# Mutating a nanobody against a cupin domain

Our target was the quercetin 2,3-dioxygenase C-terminal cupin domain-containing protein from Actinomycetes.

The target sequence: MPDEAGITPGYEQLEIDHELLAGGLVPVASGMPDYADHSAIRIKNKYAAMHVARLQPGQAPITLPDAPFLHVFVARGEASMEGVGILAEGDAVRLSGGGGQQMTTGAGAEIIVWEMHATIAG

The starting nanobody, numbered sequentially along its chain: QVQLVESGGGSVQAGGSLRLSCAASGNTSRLRVRGWFRQAPGKEREGVAALLAIAGLTYYADSVKGRFTVSLDNAKNTVYLQMNSLKPEDTALYYCAASESIFGLRGGNPDEFTYWGQGTQVTVSA

Here is the predicted structure of the unmutated complex.
């Protein structure tokens, strides 16, 4: 996270709208080669990706990316995370050595998930 | 309630620059995206630029990329649109807008924006 820099968002928004309507995680910014074919904005950090989701009540749980480090922020609403509990608007969780946790919502949520595949000193 | 007040519009010759400002007041703690739209006479309102400050990400329409820059001064709760190398095609009424949804960053959908300013006119002469 610390070696990320602000960048201009991409202009290819239409290609990911279907995944947002389905309530899944959608990569929106990354320097990782794995996401080079997505409509994600390119950033300098080659080990990181930022995902967003609009969670709907009653949808199937989403699964967090498989990565050694995750940062989850609830931007709007509230969500429940497996092994952690309820996260309110404005809450953040950092996870180490993990991935695959499920998230749900009772009343709707918007979340931001960063995945990071390298330890950053500093 | 959130109130947005634009300023900085005016007339310039092609190739000139203007800086628009949008001060926000009221209960602004839940705002996630600050953006700019524009509407020329007889045309639909179009997204120009947006900023998701929590992530440091910005959006620009293709027609303004490289010429316009959006930024936020948190201390003044004011978003700016620096417009350089202006063209007659940039002539429009410019609105600032704000969204409580992170999906306002996608830029082109006014339905994602709840709060709107009154608009400030930008006129670029040949």
């Amino acid at each position: 996270m610390p070696d990320e820099a602000g960048i201009t968002p991409g202009y290819e928004q239409l290609e990911i709208d279907h995944e947002l309507l389905a309530g899944g995680l959608v990569p929106v910014a990354s320097g990782m080669p794995d996401y080079a074919d997505h409509s994600a904005i390119r950033i300098k950090n080659k080990y990181a990706a930022m995902h967003v989701a609009r969670l709907q009540p009653g949808q199937a749980p989403i699964t967090l990316p498989d990565a050694p480090f995750l940062h989850v922020f609830v931007a709007r609403g509230e969500a429940s995370m497996e092994g952690v509990g309820i996260l309110a608007e404005g809450d953040a969780v950092r996870l180490s050595g993990g991935g695959g946790q499920q998230m749900t919502t009772g009343a709707g949520a918007e979340i931001i998930v960063w995945e990071m595949h390298a330890t950053i000193a500093g | 309630q959130v109130q947005l007040v634009e300023s900085g519009g005016g007339s310039v010759q092609a190739g000139g620059s203007l800086r628009l400002s949008c001060a926000a007041s009221g209960n602004t703690s839940r705002l996630r995206v600050r953006g700019w739209f524009r509407q020329a006479p007889g045309k639909e309102r179009e997204g120009v630029a947006a900023l998701l400050a929590i992530a440091g990400l910005t959006y620009y329409a293709d027609s303004v990329k490289g010429r316009f820059t959006v930024s936020l001064d948190n201390a003044k709760n004011t978003v700016y649109l620096q417009m350089n190398s202006l063209k007659p095609e940039d002539t429009a009424l410019y609105y600032c807008a704000a969204s409580e949804s992170i999906f306002g960053l996608r830029g082109g959908n006014p339905d994602e924006f709840t709060y709107w300013g009154q608009g400030t006119q930008v006129t670029v002469s040949a």

Every structure and outcome here was predicted by a model, and none was checked by experiment.

## L52N

The first candidate changed L to N at position 52, in the binder's CDR2, and ranked far worse than the start. L52 had grazed target M50, whereas N52 found no lasting partner, and binder Y59 lost target Y11. So light a contact hardly explained the drop, though a polar amide may have fitted poorly beside methionine. The starting design remained our baseline.

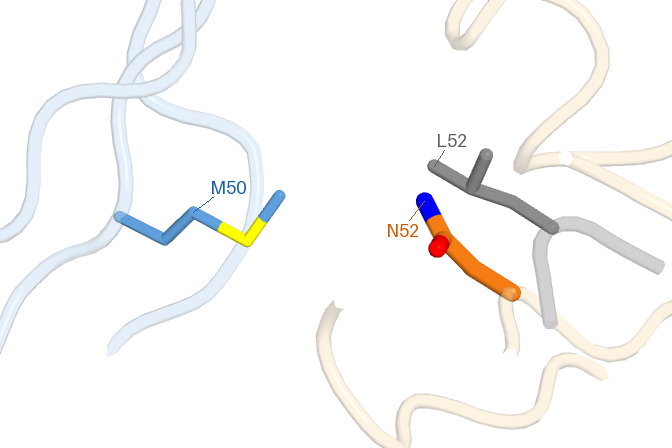
L52N beside target M50, with the old side chain gray, the new one orange and target residues blue. Each close-up shows one of several predicted models, with close polar atoms joined by dashes; the text goes by what most predictions agree on, which may be fewer bonds.

## L52I, L57F, R106L and G107D

Next came L to I at position 52, L to F at position 57, R to L at position 106 and G to D at position 107. Computed binding went down.

The binder shifted, and its positions 52 and 55 lost touch with target M50, although F57 added target I41. In CDR3, L106 traded target Q13 for V28 while keeping I16, and D107 brushed target E12 and Q13. The new hydrophobic contacts apparently did not offset the costs, and we kept the baseline.

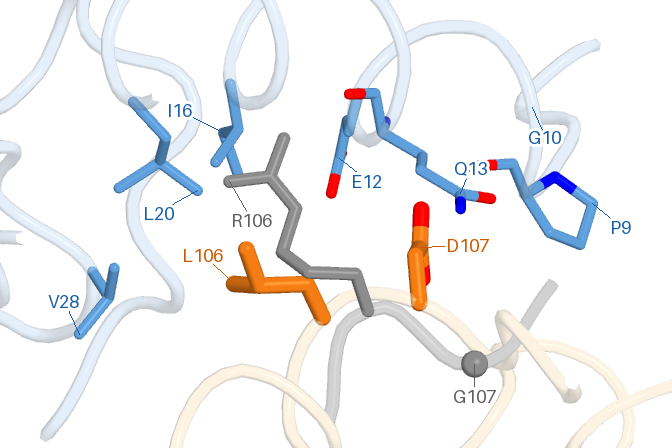
R106L and G107D, with target E12, Q13, I16 and V28.

## R30N, R32Y, E100D and R106S

This candidate combined R to N at position 30, R to Y at position 32, E to D at position 100 and R to S at position 106. It scored below the baseline and was set aside.

In a shifted pose, Y32 preserved CDR1's hydrogen bond to the backbone of target A75, and D100 preserved CDR3's salt bridge to target R76. But N30 gave up a salt bridge to target E89, and the small S106 lost target I16 and only skimmed Q13. Either loss could have mattered.

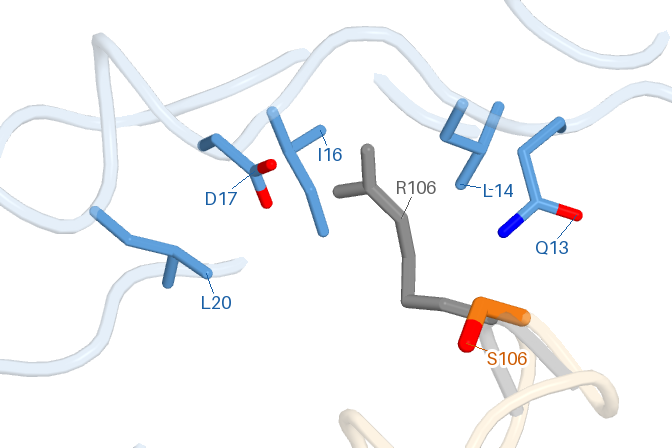
R106S near target Q13, I16 and L20.

## R32W, G56D and S101D

With R to W at position 32, G to D at position 56 and S to D at position 101, the nanobody was predicted to bind far more weakly.

The model could not place it reliably, leaving only the old contacts as clues. S101 had hydrogen-bonded to target R54 and E110, so aspartate may have been repelled by that glutamate. Tryptophan might also have crowded target A75. None of these mutations was kept.

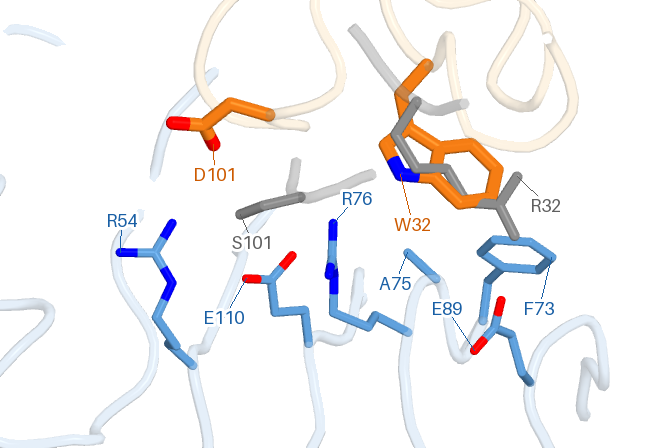
R32W and S101D, with target R54, A75, E89 and E110.

## I102Q, G107W and E112R

Then came I to Q at position 102, G to W at position 107 and E to R at position 112, all in CDR3. The candidate ranked far worse, and its placement was uncertain.

I102 had nestled against target V52, E110 and I112, a largely hydrophobic spot probably ill suited to glutamine. Binder E112 had paired with target R54, so reversing its charge could have turned attraction into repulsion. The baseline stood.

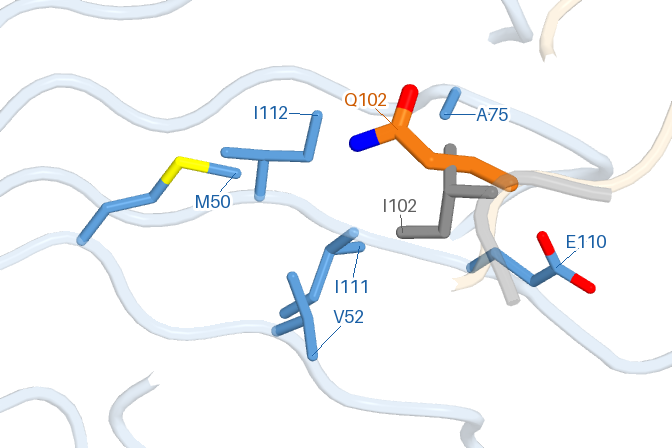
I102Q laid onto the earlier pose, among target V52, E110 and I112.

## I54V, R106I and P110I

The next mutations were I to V at position 54, R to I at position 106 and P to I at position 110. Together they scored above the baseline, and all were carried forward.

As the pose shifted, position 106 left target Q13 and I16 to rest against V28, a natural partner for isoleucine. V54 made only light contact with target F73 and I112, and binder I110 had no regular partner. The hydrophobic pairing was a plausible cause, but no candidate isolated it.

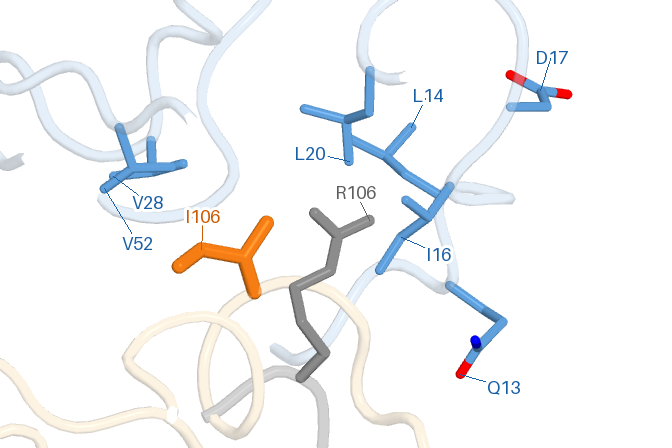
R106I, with target Q13, I16 and V28.

## L105I

What about L to I at position 105, in CDR3? Computed binding went up, and this became the baseline.

Both isomers merely brushed target I41, so the direct contact explained little. The pose moved, however: binder I102 gained target I111, binder R32 took over from R30 in bridging to target E89, and binder F103 lost target L20 and E110. Branching closer to the backbone may have changed how the loop sat.

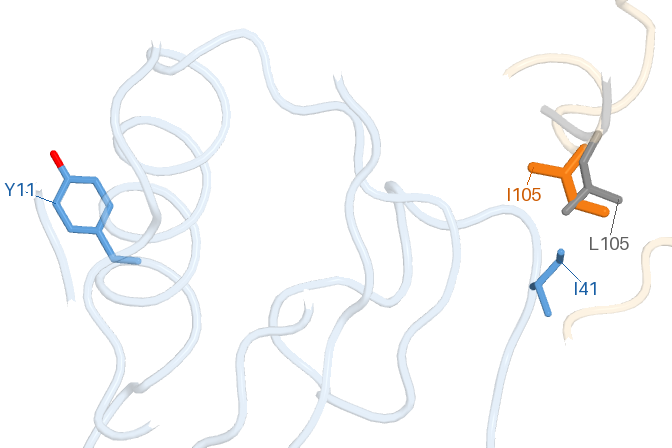
L105I beside target Y11 and I41.

## S101K

Changing S to K at position 101 produced a candidate that scored far below the baseline, with no dependable placement. Serine's small hydroxyl had linked target R54 and E110. Lysine might seem a good match for that glutamate, but it was probably too long, and would have brought positive charge near the arginine. Serine stayed.

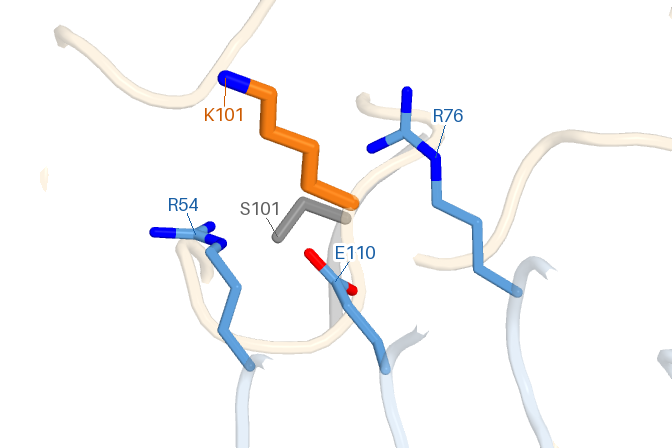
S101K laid onto the earlier pose, near target R54, R76 and E110.

## L52W, L57M and I105L

Here we had L to W at position 52, L to M at position 57 and I to L at position 105. The candidate was predicted to bind far more weakly and was dropped.

W52 reached target F73 and I112 in an altered pose, but M57 held only target M50, losing A29 and I41. Binder I102 also lost target I111, while F103 recovered its earlier contacts. Undoing the favorable mutation at 105 probably contributed, as may the thinner packing at 57.

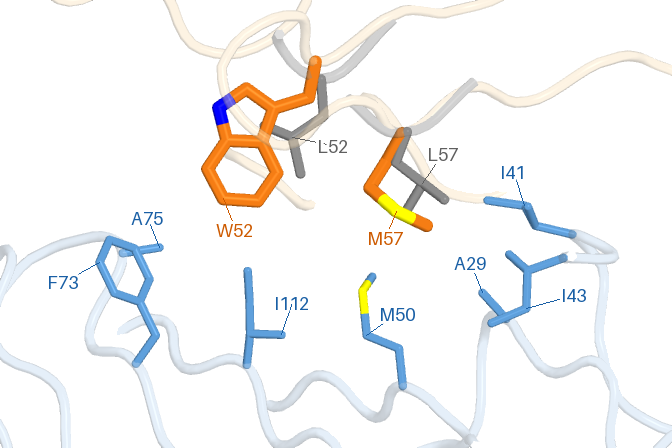
L57M and L52W, with the old binder laid onto the new pose, near target A29, I41, M50 and F73.

## R32N, S101D, I102V and F103D

This candidate carried R to N at position 32, S to D at position 101, I to V at position 102 and F to D at position 103. Computed binding fell steeply, and the baseline held.

No trustworthy complex emerged. I102 and F103 had covered the target strands around V52, A53 and I112. Trimming one and charging the other likely stripped that cover, while the new aspartates risked repelling target E110.

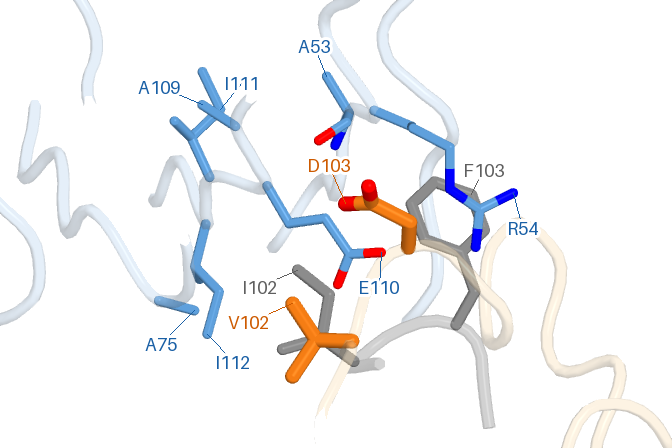
I102V and F103D laid onto the earlier pose, with target A53, R54, E110 and I112.

## R32L

On its own, R to L at position 32 ranked about the same as the baseline. Leucine lay against target A75, giving up both the hydrogen bond to its backbone and the salt bridge to target E89. Those polar contacts therefore seemed replaceable by simple packing. With nothing gained, R32 stayed.

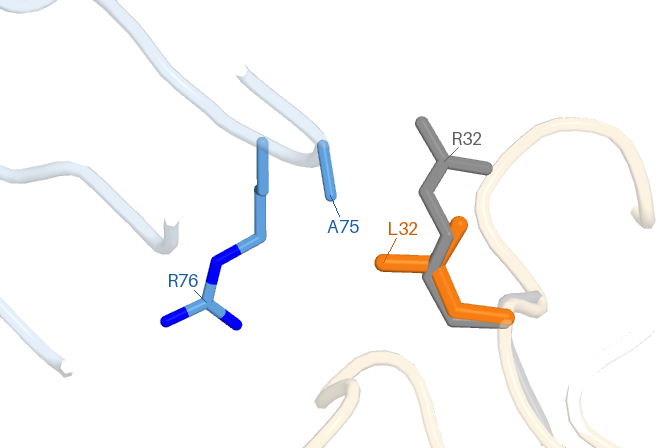
R32L, with the old binder laid onto the new pose, beside target A75 and R76.

## L52F, L57E, E100K and F103S

Next were L to F at position 52, L to E at position 57, E to K at position 100 and F to S at position 103. This set ranked far worse and was discarded.

The model could not settle on a binding arrangement, and there were several suspects. E57 put charge where leucine had met target A29, I41 and M50. K100 reversed the charge facing target R76, and S103 removed the ring that had lain across target V52, A53 and R54.

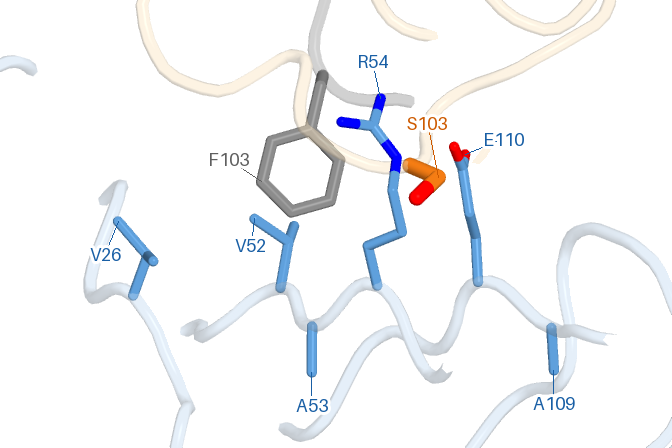
F103S laid onto the earlier pose, with target V52, A53 and R54.

## V54L

After V to L at position 54, computed binding was essentially unchanged. Valine had by now settled against target F73, whereas leucine lightly touched both F73 and A75. The site appeared tolerant of modest changes in aliphatic shape, and the baseline kept V54.

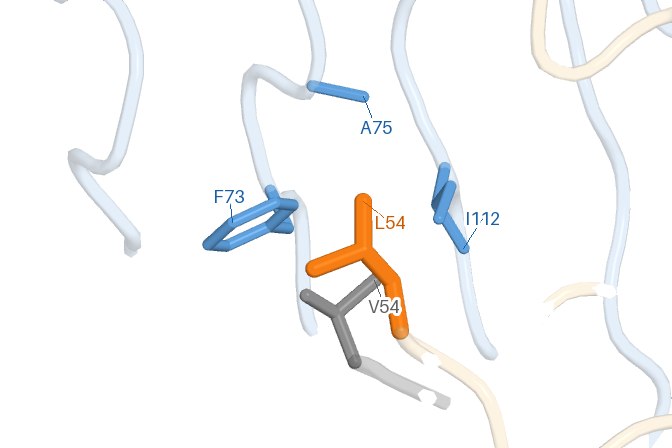
V54L near target F73, A75 and I112.

## G56D, L57V, G107D and D111S

Another candidate brought G to D at position 56, L to V at position 57, G to D at position 107 and D to S at position 111. It was predicted to bind more tightly and became the baseline.

Though smaller, V57 retained target A29, I41 and M50 and added W114 as the binder shifted. Binder L52 closed in on target M50, while binder R32 lost its bridge to target E89. The other mutated residues made no persistent target contact. A snugger CDR2 was thus a reasonable explanation, but valine could not take sole credit.

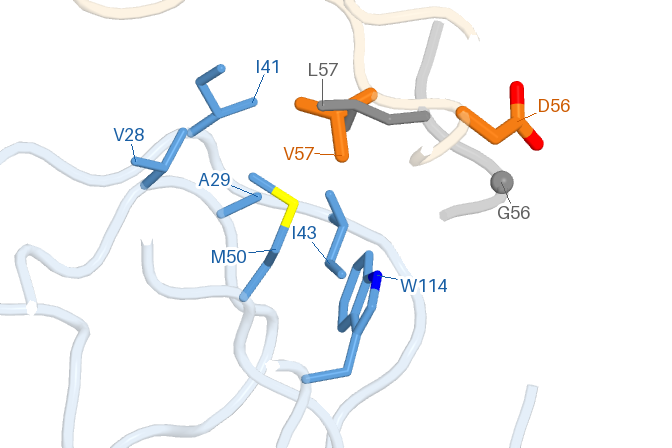
L57V and G56D, with target A29, I41, M50 and W114.

## V57F, I105L, I106L and S111D

We then saw V to F at position 57, I to L at positions 105 and 106, and S to D at position 111. The candidate scored far below the baseline and went no further.

F57 lacked the contact with target W114, and binder L52 lost its hold on target M50. L105 only grazed that methionine, while L106 still met target V28. Since these contact residues all remained hydrophobic, shape may have been the problem, although the restored charge at 111 could not be excluded.

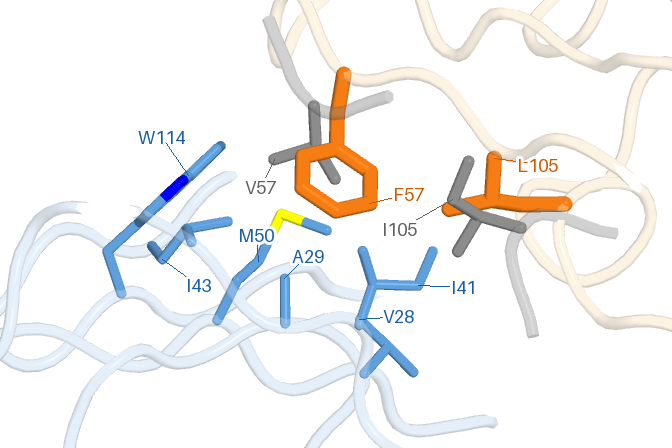
V57F and I105L, with target V28, I41, M50 and W114.

## R32G, I102Q and I106V

With R to G at position 32, I to Q at position 102 and I to V at position 106, computed binding went down sharply, leaving the baseline in place.

The binder's position was unresolved. Glutamine again replaced the isoleucine lodged among target V52, I111 and I112, a likely cost. Glycine also removed the side chain beside target A75, and valine shortened the one against target V28.

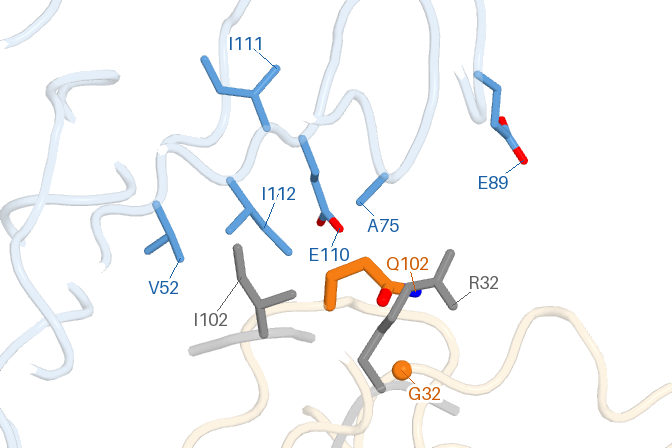
I102Q and R32G, with target V52, A75, E110 and I112.

## The mutations carried forward

The best design came from the fourteenth candidate and ranked far better than the start, with a confidently predicted interface. Its new residues were V54, D56, V57, I105, I106, D107, I110 and S111.

Its sequence: QVQLVESGGGSVQAGGSLRLSCAASGNTSRLRVRGWFRQAPGKEREGVAALLAVADVTYYADSVKGRFTVSLDNAKNTVYLQMNSLKPEDTALYYCAASESIFGIIDGNISEFTYWGQGTQVTVSA

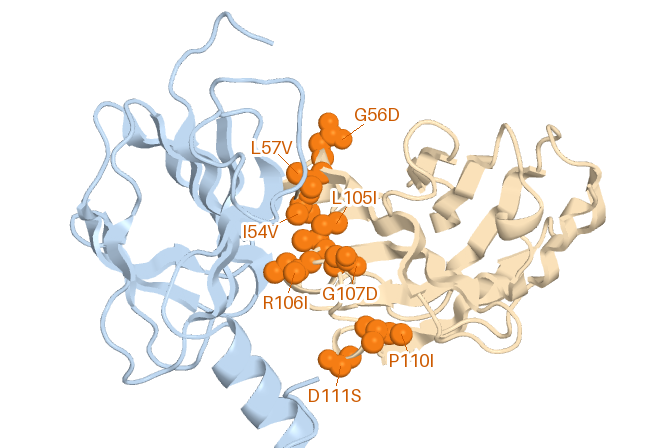
The final complex, with the target pale blue, the binder pale orange and side chains that differ from the start as orange spheres.

So what did this target want? The predictions favored well-fitted hydrophobic side chains against its strands. In CDR3, that meant I102 among target V52, I111 and I112, with a backbone hydrogen bond to target E110, the F103 ring over target V52 to R54, and I106 against target V28. Isoleucine was preferred to leucine at binder position 105. In CDR2, aliphatic residues served: L52 at target M50, V54 at target F73, and compact V57 among target A29, I41, M50 and W114.

Around that core, the favored design kept small, polar S101 bonded to target R54 and E110, and acidic E100 and E112 facing target R76 and R54, respectively. Binder positions 32 and 54 each tolerated leucine.

The clearest things to avoid were asparagine at binder position 52 and lysine at 101, each tested alone. On the less direct evidence of combined mutations, the predictions also disfavored aromatic bulk at 52 or 57, aspartate at 101, polar residues at 102 or 103, and positive charge facing the target's R54 or R76.